The target was Immunity protein 41 from Pseudomonadota.

Target sequence: MNAKEIILRNFPHNGLYDDSSFLGKLHEEQLWNIEEYWLLEWGIYNLEKSASEKLDWEVFRIFSSIMLSISSHLDKNDYFKIKNLKRPKLYELRERVQLVFEGYFSKTMPEQNIFEEVNPLLIPFI

Starting minibinder sequence: GIREAAKRIAAEYGLSKSDRFVLLRFVRQLFNRANRAGISVPEAGRRNPFEFSSDKLADAFEAGVEEVLRE

A model of the two together, with the target as the first chain:
Amino acid sequence: MNAKEIILRNFPHNGLYDDSSFLGKLHEEQLWNIEEYWLLEWGIYNLEKSASEKLDWEVFRIFSSIMLSISSHLDKNDYFKIKNLKRPKLYELRERVQLVFEGYFSKTMPEQNIFEEVNPLLIPFI
Amino acid sequence: GIREAAKRIAAEYGLSKSDRFVLLRFVRQLFNRANRAGISVPEAGRRNPFEFSSDKLADAFEAGVEEVLRE
Repeated sequence: MNAKEIILRNFPHNGLYDDSSFLGKLHEEQLWNIEEYWLLEWGIYNLEKSASEKLDWEVFRIFSSIMLSISSHLDKNDYFKIKNLKRPKLYELRERVQLVFEGYFSKTMPEQNIFEEVNPLLIPFI
Repeated sequence: GIREAAKRIAAEYGLSKSDRFVLLRFVRQLFNRANRAGISVPEAGRRNPFEFSSDKLADAFEAGVEEVLRE
């Protein structure tokens, strides 16, 4: 699965949307699935490297959706809760998502070593 | 709850995966609006109506809201 396909399966407004994607599981199952997050993040890093792909709207909508889900989780008056995250981990992931997605738009991706967890899909090649 | 009711109604109406996403989002938003404002769910819907891409999705939305209220 290439970076374009990974991004589009997380985009709910076309026929490639996959309810088993990161956003699908977050929205529909209320679960932060770490394996699907790693795949989405890999897609963002690889799409940024490829100057030929024009998916900025889709990437923005995914970013917006994740941040809204986090905001909803932190709002005591919101019915949406992420079932499998404790608050300290949520704050860590909120910052990570912000840095990764803003890095995409600024064309300055963060190095993995600034995070508590390294994305296993982004381990350097020989 | 809201998630289960929306999924049940989406299946009943044969909604696409994308329309199911929207259905769940709108039902959740409506109940959040009512909760935050301290008003009834019908009043929250009247104050800021949703726009739907199809009559089928609009019908599914009404059914989803009723399903949640019944619970």

All structures and binding effects described here were computed, not measured.

## Candidate 1: F21P

The mutation F21P was predicted to diminish binding severely relative to the starting design, which remained the current lead. In the binder's second helix, Phe21 had rested against target Pro12, Tyr17, Leu23 and His27, with a hydrogen bond from its backbone to His27. The proline variant could not be placed reliably on the target. Proline removes the aromatic surface and tends to disrupt a helix, and either effect could have contributed.

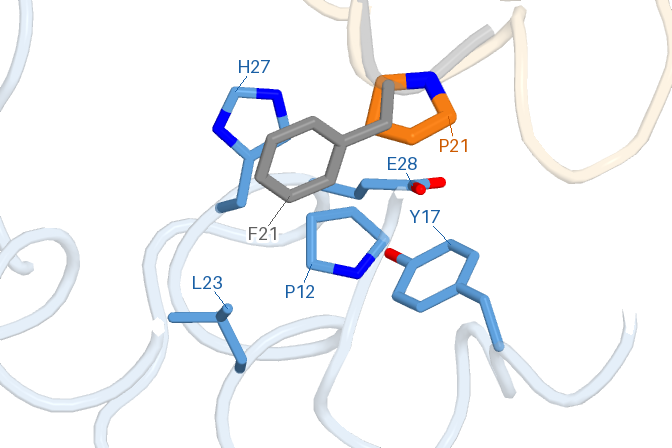
F21P laid onto the earlier pose, with the old side chain gray, the new one orange, and target Pro12, Tyr17, Leu23 and His27 blue. Only one of the repeated predictions is pictured each time, with dashes for its possible hydrogen bonds; the discussion ignores those that don't recur across predictions.

## Candidate 2: I2M and S18I

Together, I2M and S18I were predicted to be very harmful. Binder Ile2, in the first helix, had touched target Tyr79, while binder Ser18, in the second, had hydrogen-bonded to the backbone of target Pro12 and Asn14. No dependable complex emerged. Isoleucine lacks serine's hydroxyl, which offers a plausible cause, but neither mutation was tested alone.

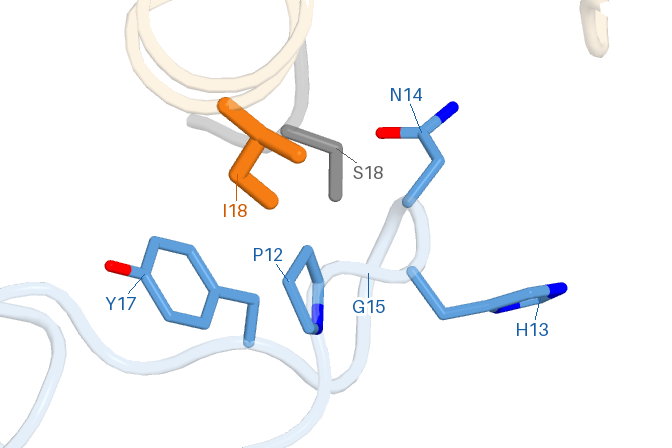
S18I beside target Pro12, His13 and Asn14.

## Candidate 3: R20K and R25E

The pair R20K and R25E, both in the second helix, was predicted to boost binding. Binder Lys20 kept the arginine's salt bridges to target Asp19 and Glu28 and added packing against Asp19. Binder Arg25 had sat near the similarly charged target Arg61, whereas Glu25 formed a salt bridge with it. Turning repulsion into attraction is an appealing explanation, although the gain belongs to the pair. Both mutations were carried forward.

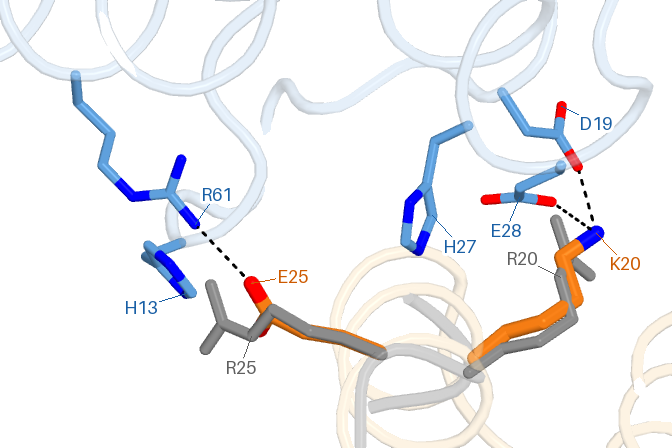
R20K and R25E with target Asp19, Glu28 and Arg61.

## Candidate 4: N35R

N35R was predicted to be helpful and joined the current lead. Late in the second helix, binder Asn35 had hydrogen-bonded to the backbone of target Asn77 and touched Tyr79. Arginine lay against both residues and hydrogen-bonded to Tyr79, while neighbouring binder Arg36 gained salt bridges to target Asp75 and Asp78. A long, positive side chain seemed to suit this acidic loop.

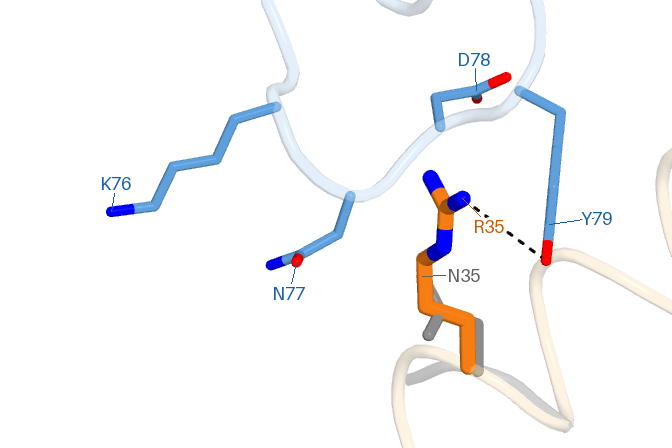
N35R against the target loop from Lys76 to Tyr79.

## Candidate 5: N32Q

Binding was predicted to diminish sharply with N32Q. In the second helix, binder Asn32 had packed against target Asp78 and hydrogen-bonded to both Asp78 and the Tyr79 backbone. Glutamine kept the packing but traded those bonds for one to the target Asn77 backbone, and binder Arg36 lost its bridge to Asp78. The extra methylene probably pushed the amide out of register with its partners.

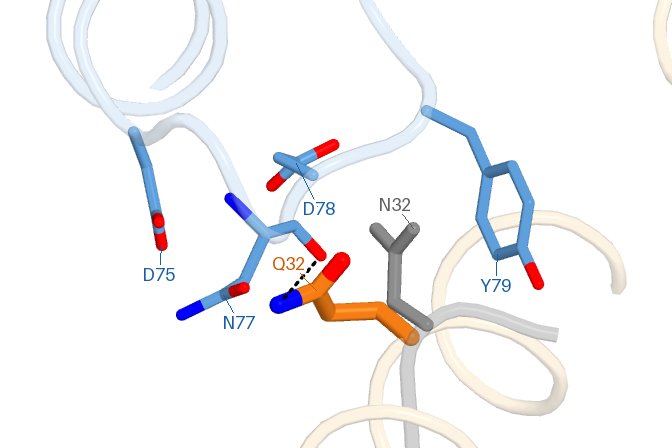
N32Q near target Asn77, Asp78 and Tyr79.

## Candidate 6: L24Y and R35N

Combining L24Y with the reversion R35N was predicted to be highly harmful. Binder Leu24, in the second helix, had contacted target His27 and Glu28, but tyrosine retained only His27. Binder Asn35 bonded to the target Asn77 backbone and gave up Tyr79. Elsewhere, binder Arg3 lost its hold on target Glu29, and binder Arg28 its bond to His27. The damage could not be assigned to either mutation alone.

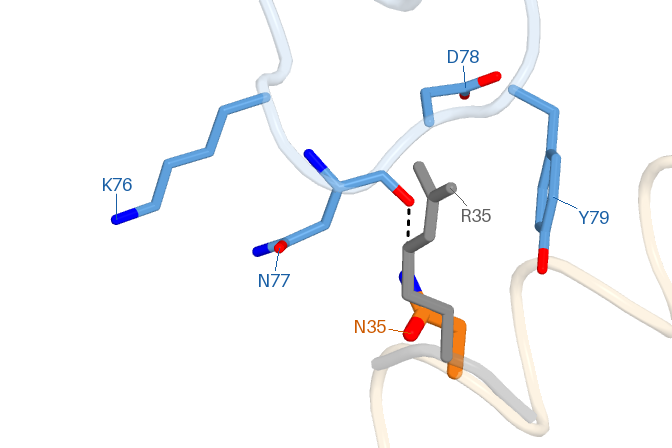
R35N beside target Asn77 and Tyr79.

## Candidate 7: R35I

R35I was predicted to diminish binding greatly. Isoleucine still touched target Asn77 but lacked the arginine's packing and hydrogen bond with Tyr79. Binder Arg36 gained a bond to the Asn77 backbone, which evidently did not compensate. The short, branched, uncharged side chain may have been a poor match for this loop.

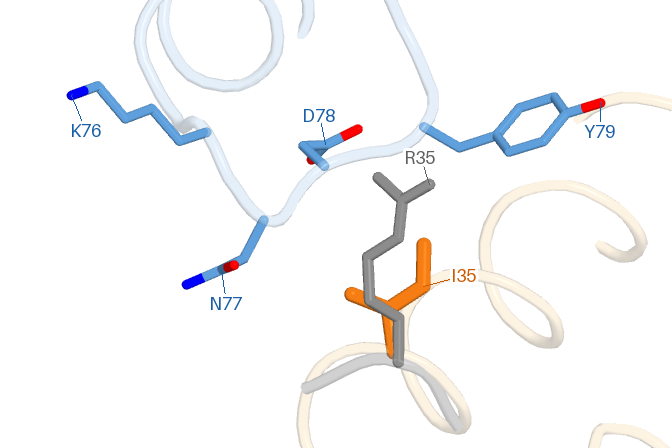
R35I with target Asn77, Asp78 and Tyr79.

## Candidate 8: K17E

The charge reversal K17E was predicted to be very harmful. Near the start of the second helix, binder Lys17 had lain against target Tyr17 and Asp19. With glutamate, the binder's position became uncertain. Although Lys17 made no salt bridge in the current lead, a negative charge there was probably repelled by target Asp18 and Asp19.

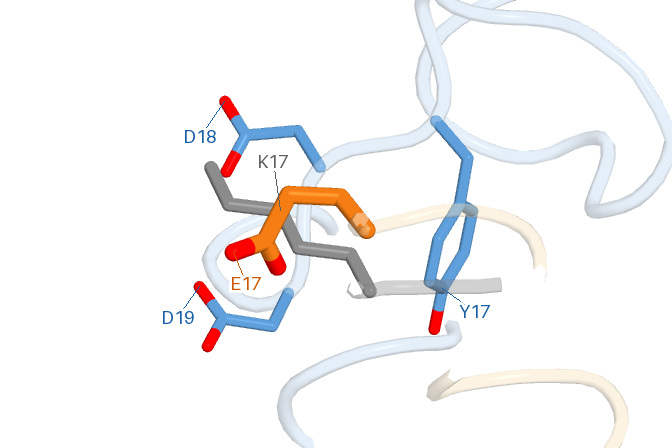
K17E next to target Tyr17, Asp18 and Asp19.

## Candidate 9: L24E

With L24E, predicted binding diminished steeply. Binder Leu24 had supplied a nonpolar surface for target His27 and Glu28, and the variant yielded no trustworthy arrangement of the two proteins. Glutamate would bring a negative charge next to Glu28 and is costly to strip of water, so both effects may have mattered.

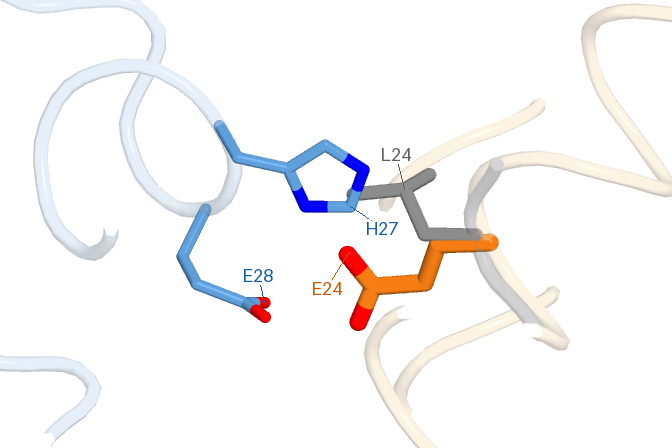
L24E opposite target His27 and Glu28.

## Candidate 10: K20H

K20H was predicted to be harmless but offered no gain, so the current lead kept lysine. Histidine gave up the salt bridges to target Asp19 and Glu28 and only grazed Glu28. Meanwhile, binder Lys17 picked up a bridge to Asp19, and binder Arg35 bonded to the target Asn77 backbone. These adjustments may have offset the losses.

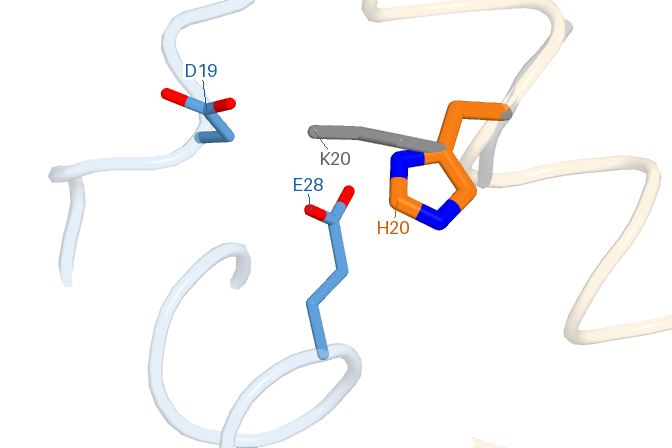
K20H near target Asp19 and Glu28.

## Candidate 11: R35L

A strongly harmful effect was predicted for R35L. Like arginine, leucine packed against target Asn77 and Tyr79, but it made no hydrogen bond to Tyr79. Binder Arg36 again gained a bond to the Asn77 backbone. Packing alone therefore seemed insufficient at position 35, pointing to a role for arginine's charged, polar tip.

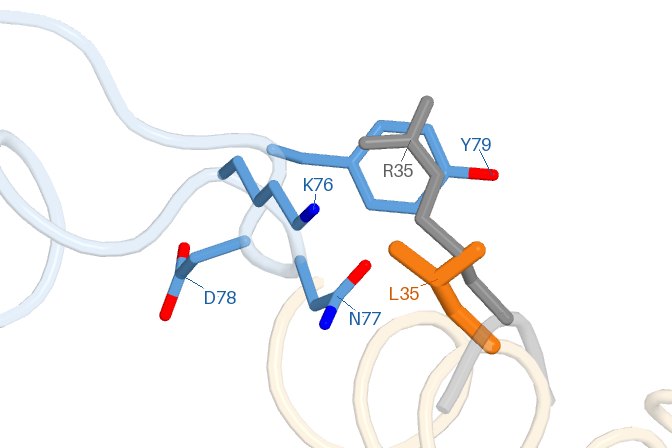
R35L alongside target Asn77 and Tyr79.

## Candidate 12: K7R

K7R left predicted binding essentially unchanged and was not adopted. At this position in the binder's first helix, lysine and arginine each formed a salt bridge with target Glu29. Despite shifts in the contacts of binder Arg3 and Arg35, the two positive side chains appeared interchangeable.

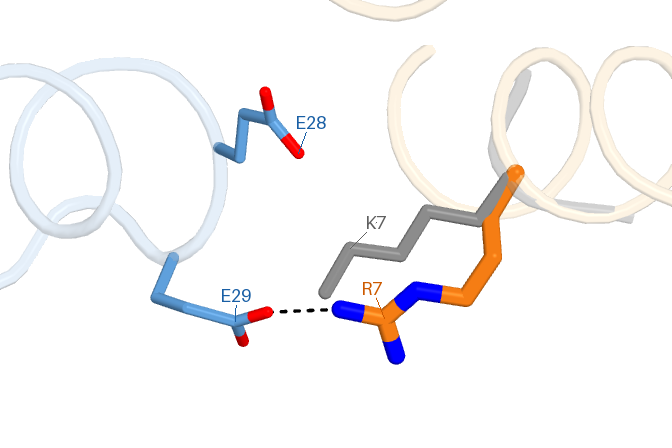
K7R with target Glu28 and Glu29.

## Candidate 13: R28G and R35Y

The double mutation R28G and R35Y was predicted to diminish binding drastically. Midway along the second helix, binder Arg28 had bonded to the target His27 backbone and leaned on Phe80, while binder Arg35 had engaged target Asn77 and Tyr79. The candidate had no well-defined binding mode. Glycine removes a side chain and can loosen a helix, and both mutations remove positive charge, but their effects could not be separated.

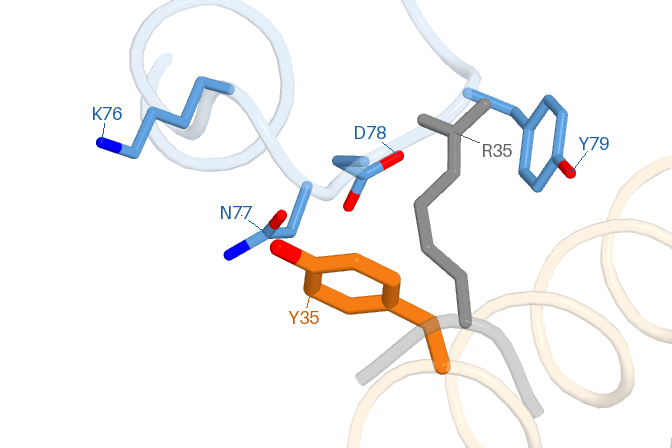
R35Y laid onto the earlier pose, beside target Asn77 and Tyr79.

## Candidate 14: F31V

F31V was predicted to be severely harmful. From the second helix, valine still touched target Tyr79, as binder Phe31 had. Among other shifts, however, binder Arg35 lost its packing against target Asn77, and binder Arg36 its bridge to Asp78. The broad aromatic ring probably supported this loop in a way that valine could not.

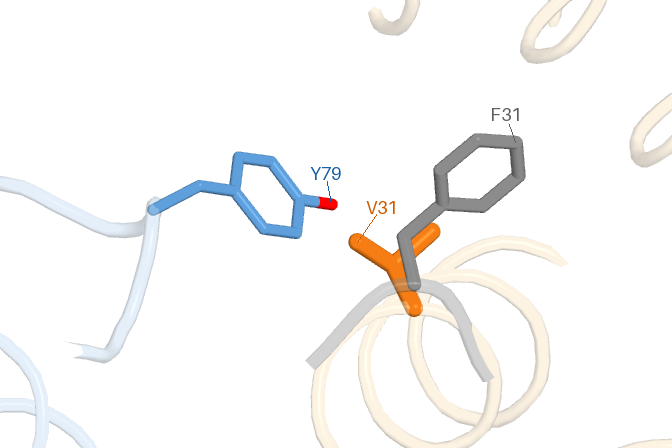
F31V facing target Tyr79.

## Candidate 15: I2S and R3K

Pairing I2S with R3K, at the start of the first helix, was predicted to diminish binding. Binder Ser2 made no lasting contact where isoleucine had met target Tyr79, and binder Arg35 lost its hydrogen bond to that tyrosine. Binder Arg3 had touched target Glu28, Glu29 and Gln30, with a salt bridge to Glu29, whereas lysine merely touched Glu29. Either mutation could have been responsible.

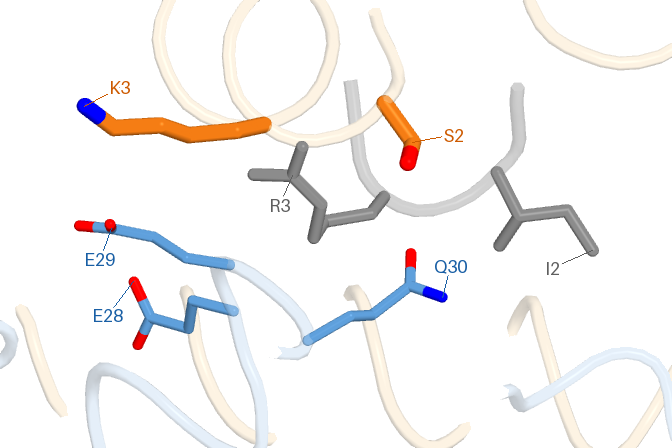
I2S and R3K near target Glu28, Glu29 and Gln30, with the old binder laid onto the new pose.

## Candidate 16: F21R

Predicted binding was greatly diminished by F21R. Binder Phe21 had nestled among target Pro12, Tyr17, Leu23 and His27, and no convincing placement was found with arginine. Because arginine is comfortable in helices, this result suggested that the nonpolar ring itself mattered, beyond any backbone strain that proline had caused.

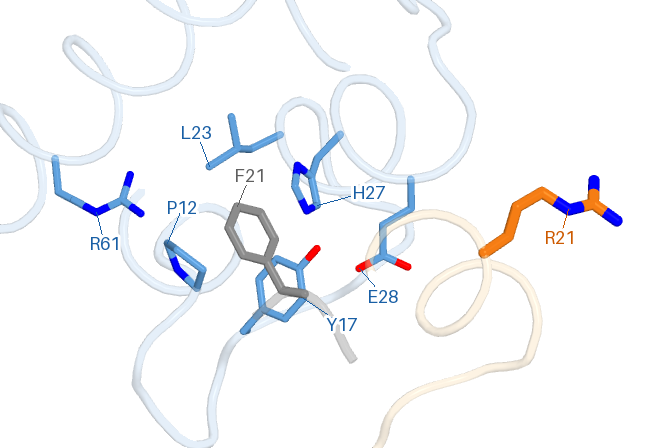
F21R laid onto the earlier pose, among target Pro12, Tyr17, Leu23, His27 and Arg61.

## Candidate 17: R3P

R3P was predicted to boost binding, and this candidate became the current lead. Proline only brushed target Glu28 and Gln30, giving up the arginine's packing and its salt bridge to Glu29. It also removed a positive charge near target Lys83, and binder Arg28 gained a hydrogen bond to Gln30. These changes may have outweighed the lost contacts, and proline is usually well tolerated in the first turn of a helix.

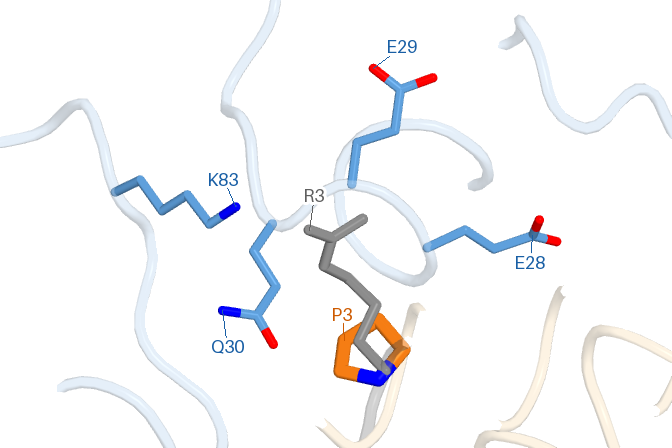
R3P with target Glu28, Glu29, Gln30 and Lys83.

## Candidate 18: R35L

Tried on the lead carrying Pro3, R35L was again predicted to be very harmful. Binder Arg35 had packed against target Asn77 and Tyr79, and the leucine variant gave no reliable complex. In this lead the arginine no longer hydrogen-bonded to Tyr79, so that bond alone could not explain its advantage. Its reach or its charge near the acidic loop is a likelier reason.

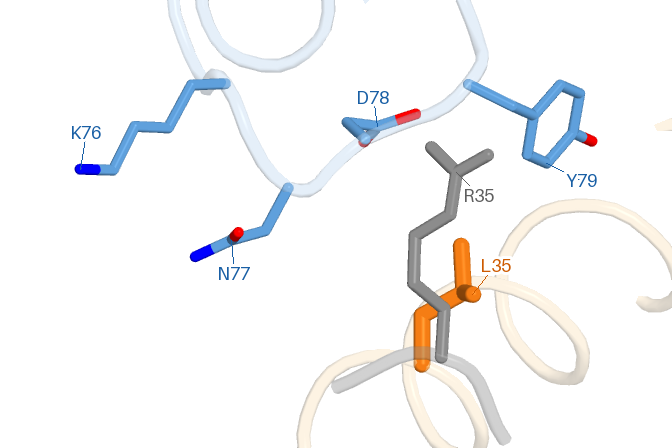
R35L at the target loop from Lys76 to Tyr79.

## The final design and what the target favors

The best design was candidate 17, which carried R3P, R20K, R25E and N35R. It was predicted to bind far better than the starting design, and its interface was modelled with confidence.

Final sequence: GIPEAAKRIAAEYGLSKSDKFVLLEFVRQLFNRARRAGISVPEAGRRNPFEFSSDKLADAFEAGVEEVLRE

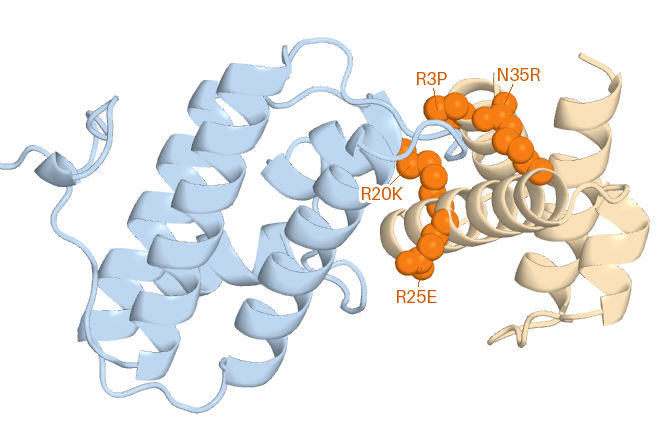
The final complex, with the target pale blue, the binder pale orange, and side chains that differ from the start as orange spheres.

The predictions favor a binder whose second helix carries most of the interface. Its nonpolar anchors are Phe21 among target Pro12, Tyr17, Leu23 and His27, Leu24 against target His27 and Glu28, and Phe31 against target Tyr79. Along the target loop from Asp75 to Tyr79, they favor a short amide at binder position 32 and arginine at 35, with Arg36 pairing with the aspartates.

Elsewhere, the favored design complements local charge, with binder Lys17 near target Asp18 and Asp19, and binder Glu25 opposite target Arg61. Binder Ser18 and Arg28 supply hydrogen bonds to the target backbone, although positions 18, 25 and 28 were only changed alongside other mutations. Binder positions 7 and 20 allow some latitude, and position 3 favors proline over arginine. The predictions argue against proline or arginine at 21, negative charge at 17 or 24, a small side chain at 31, a longer amide at 32, and an aliphatic replacement at 35.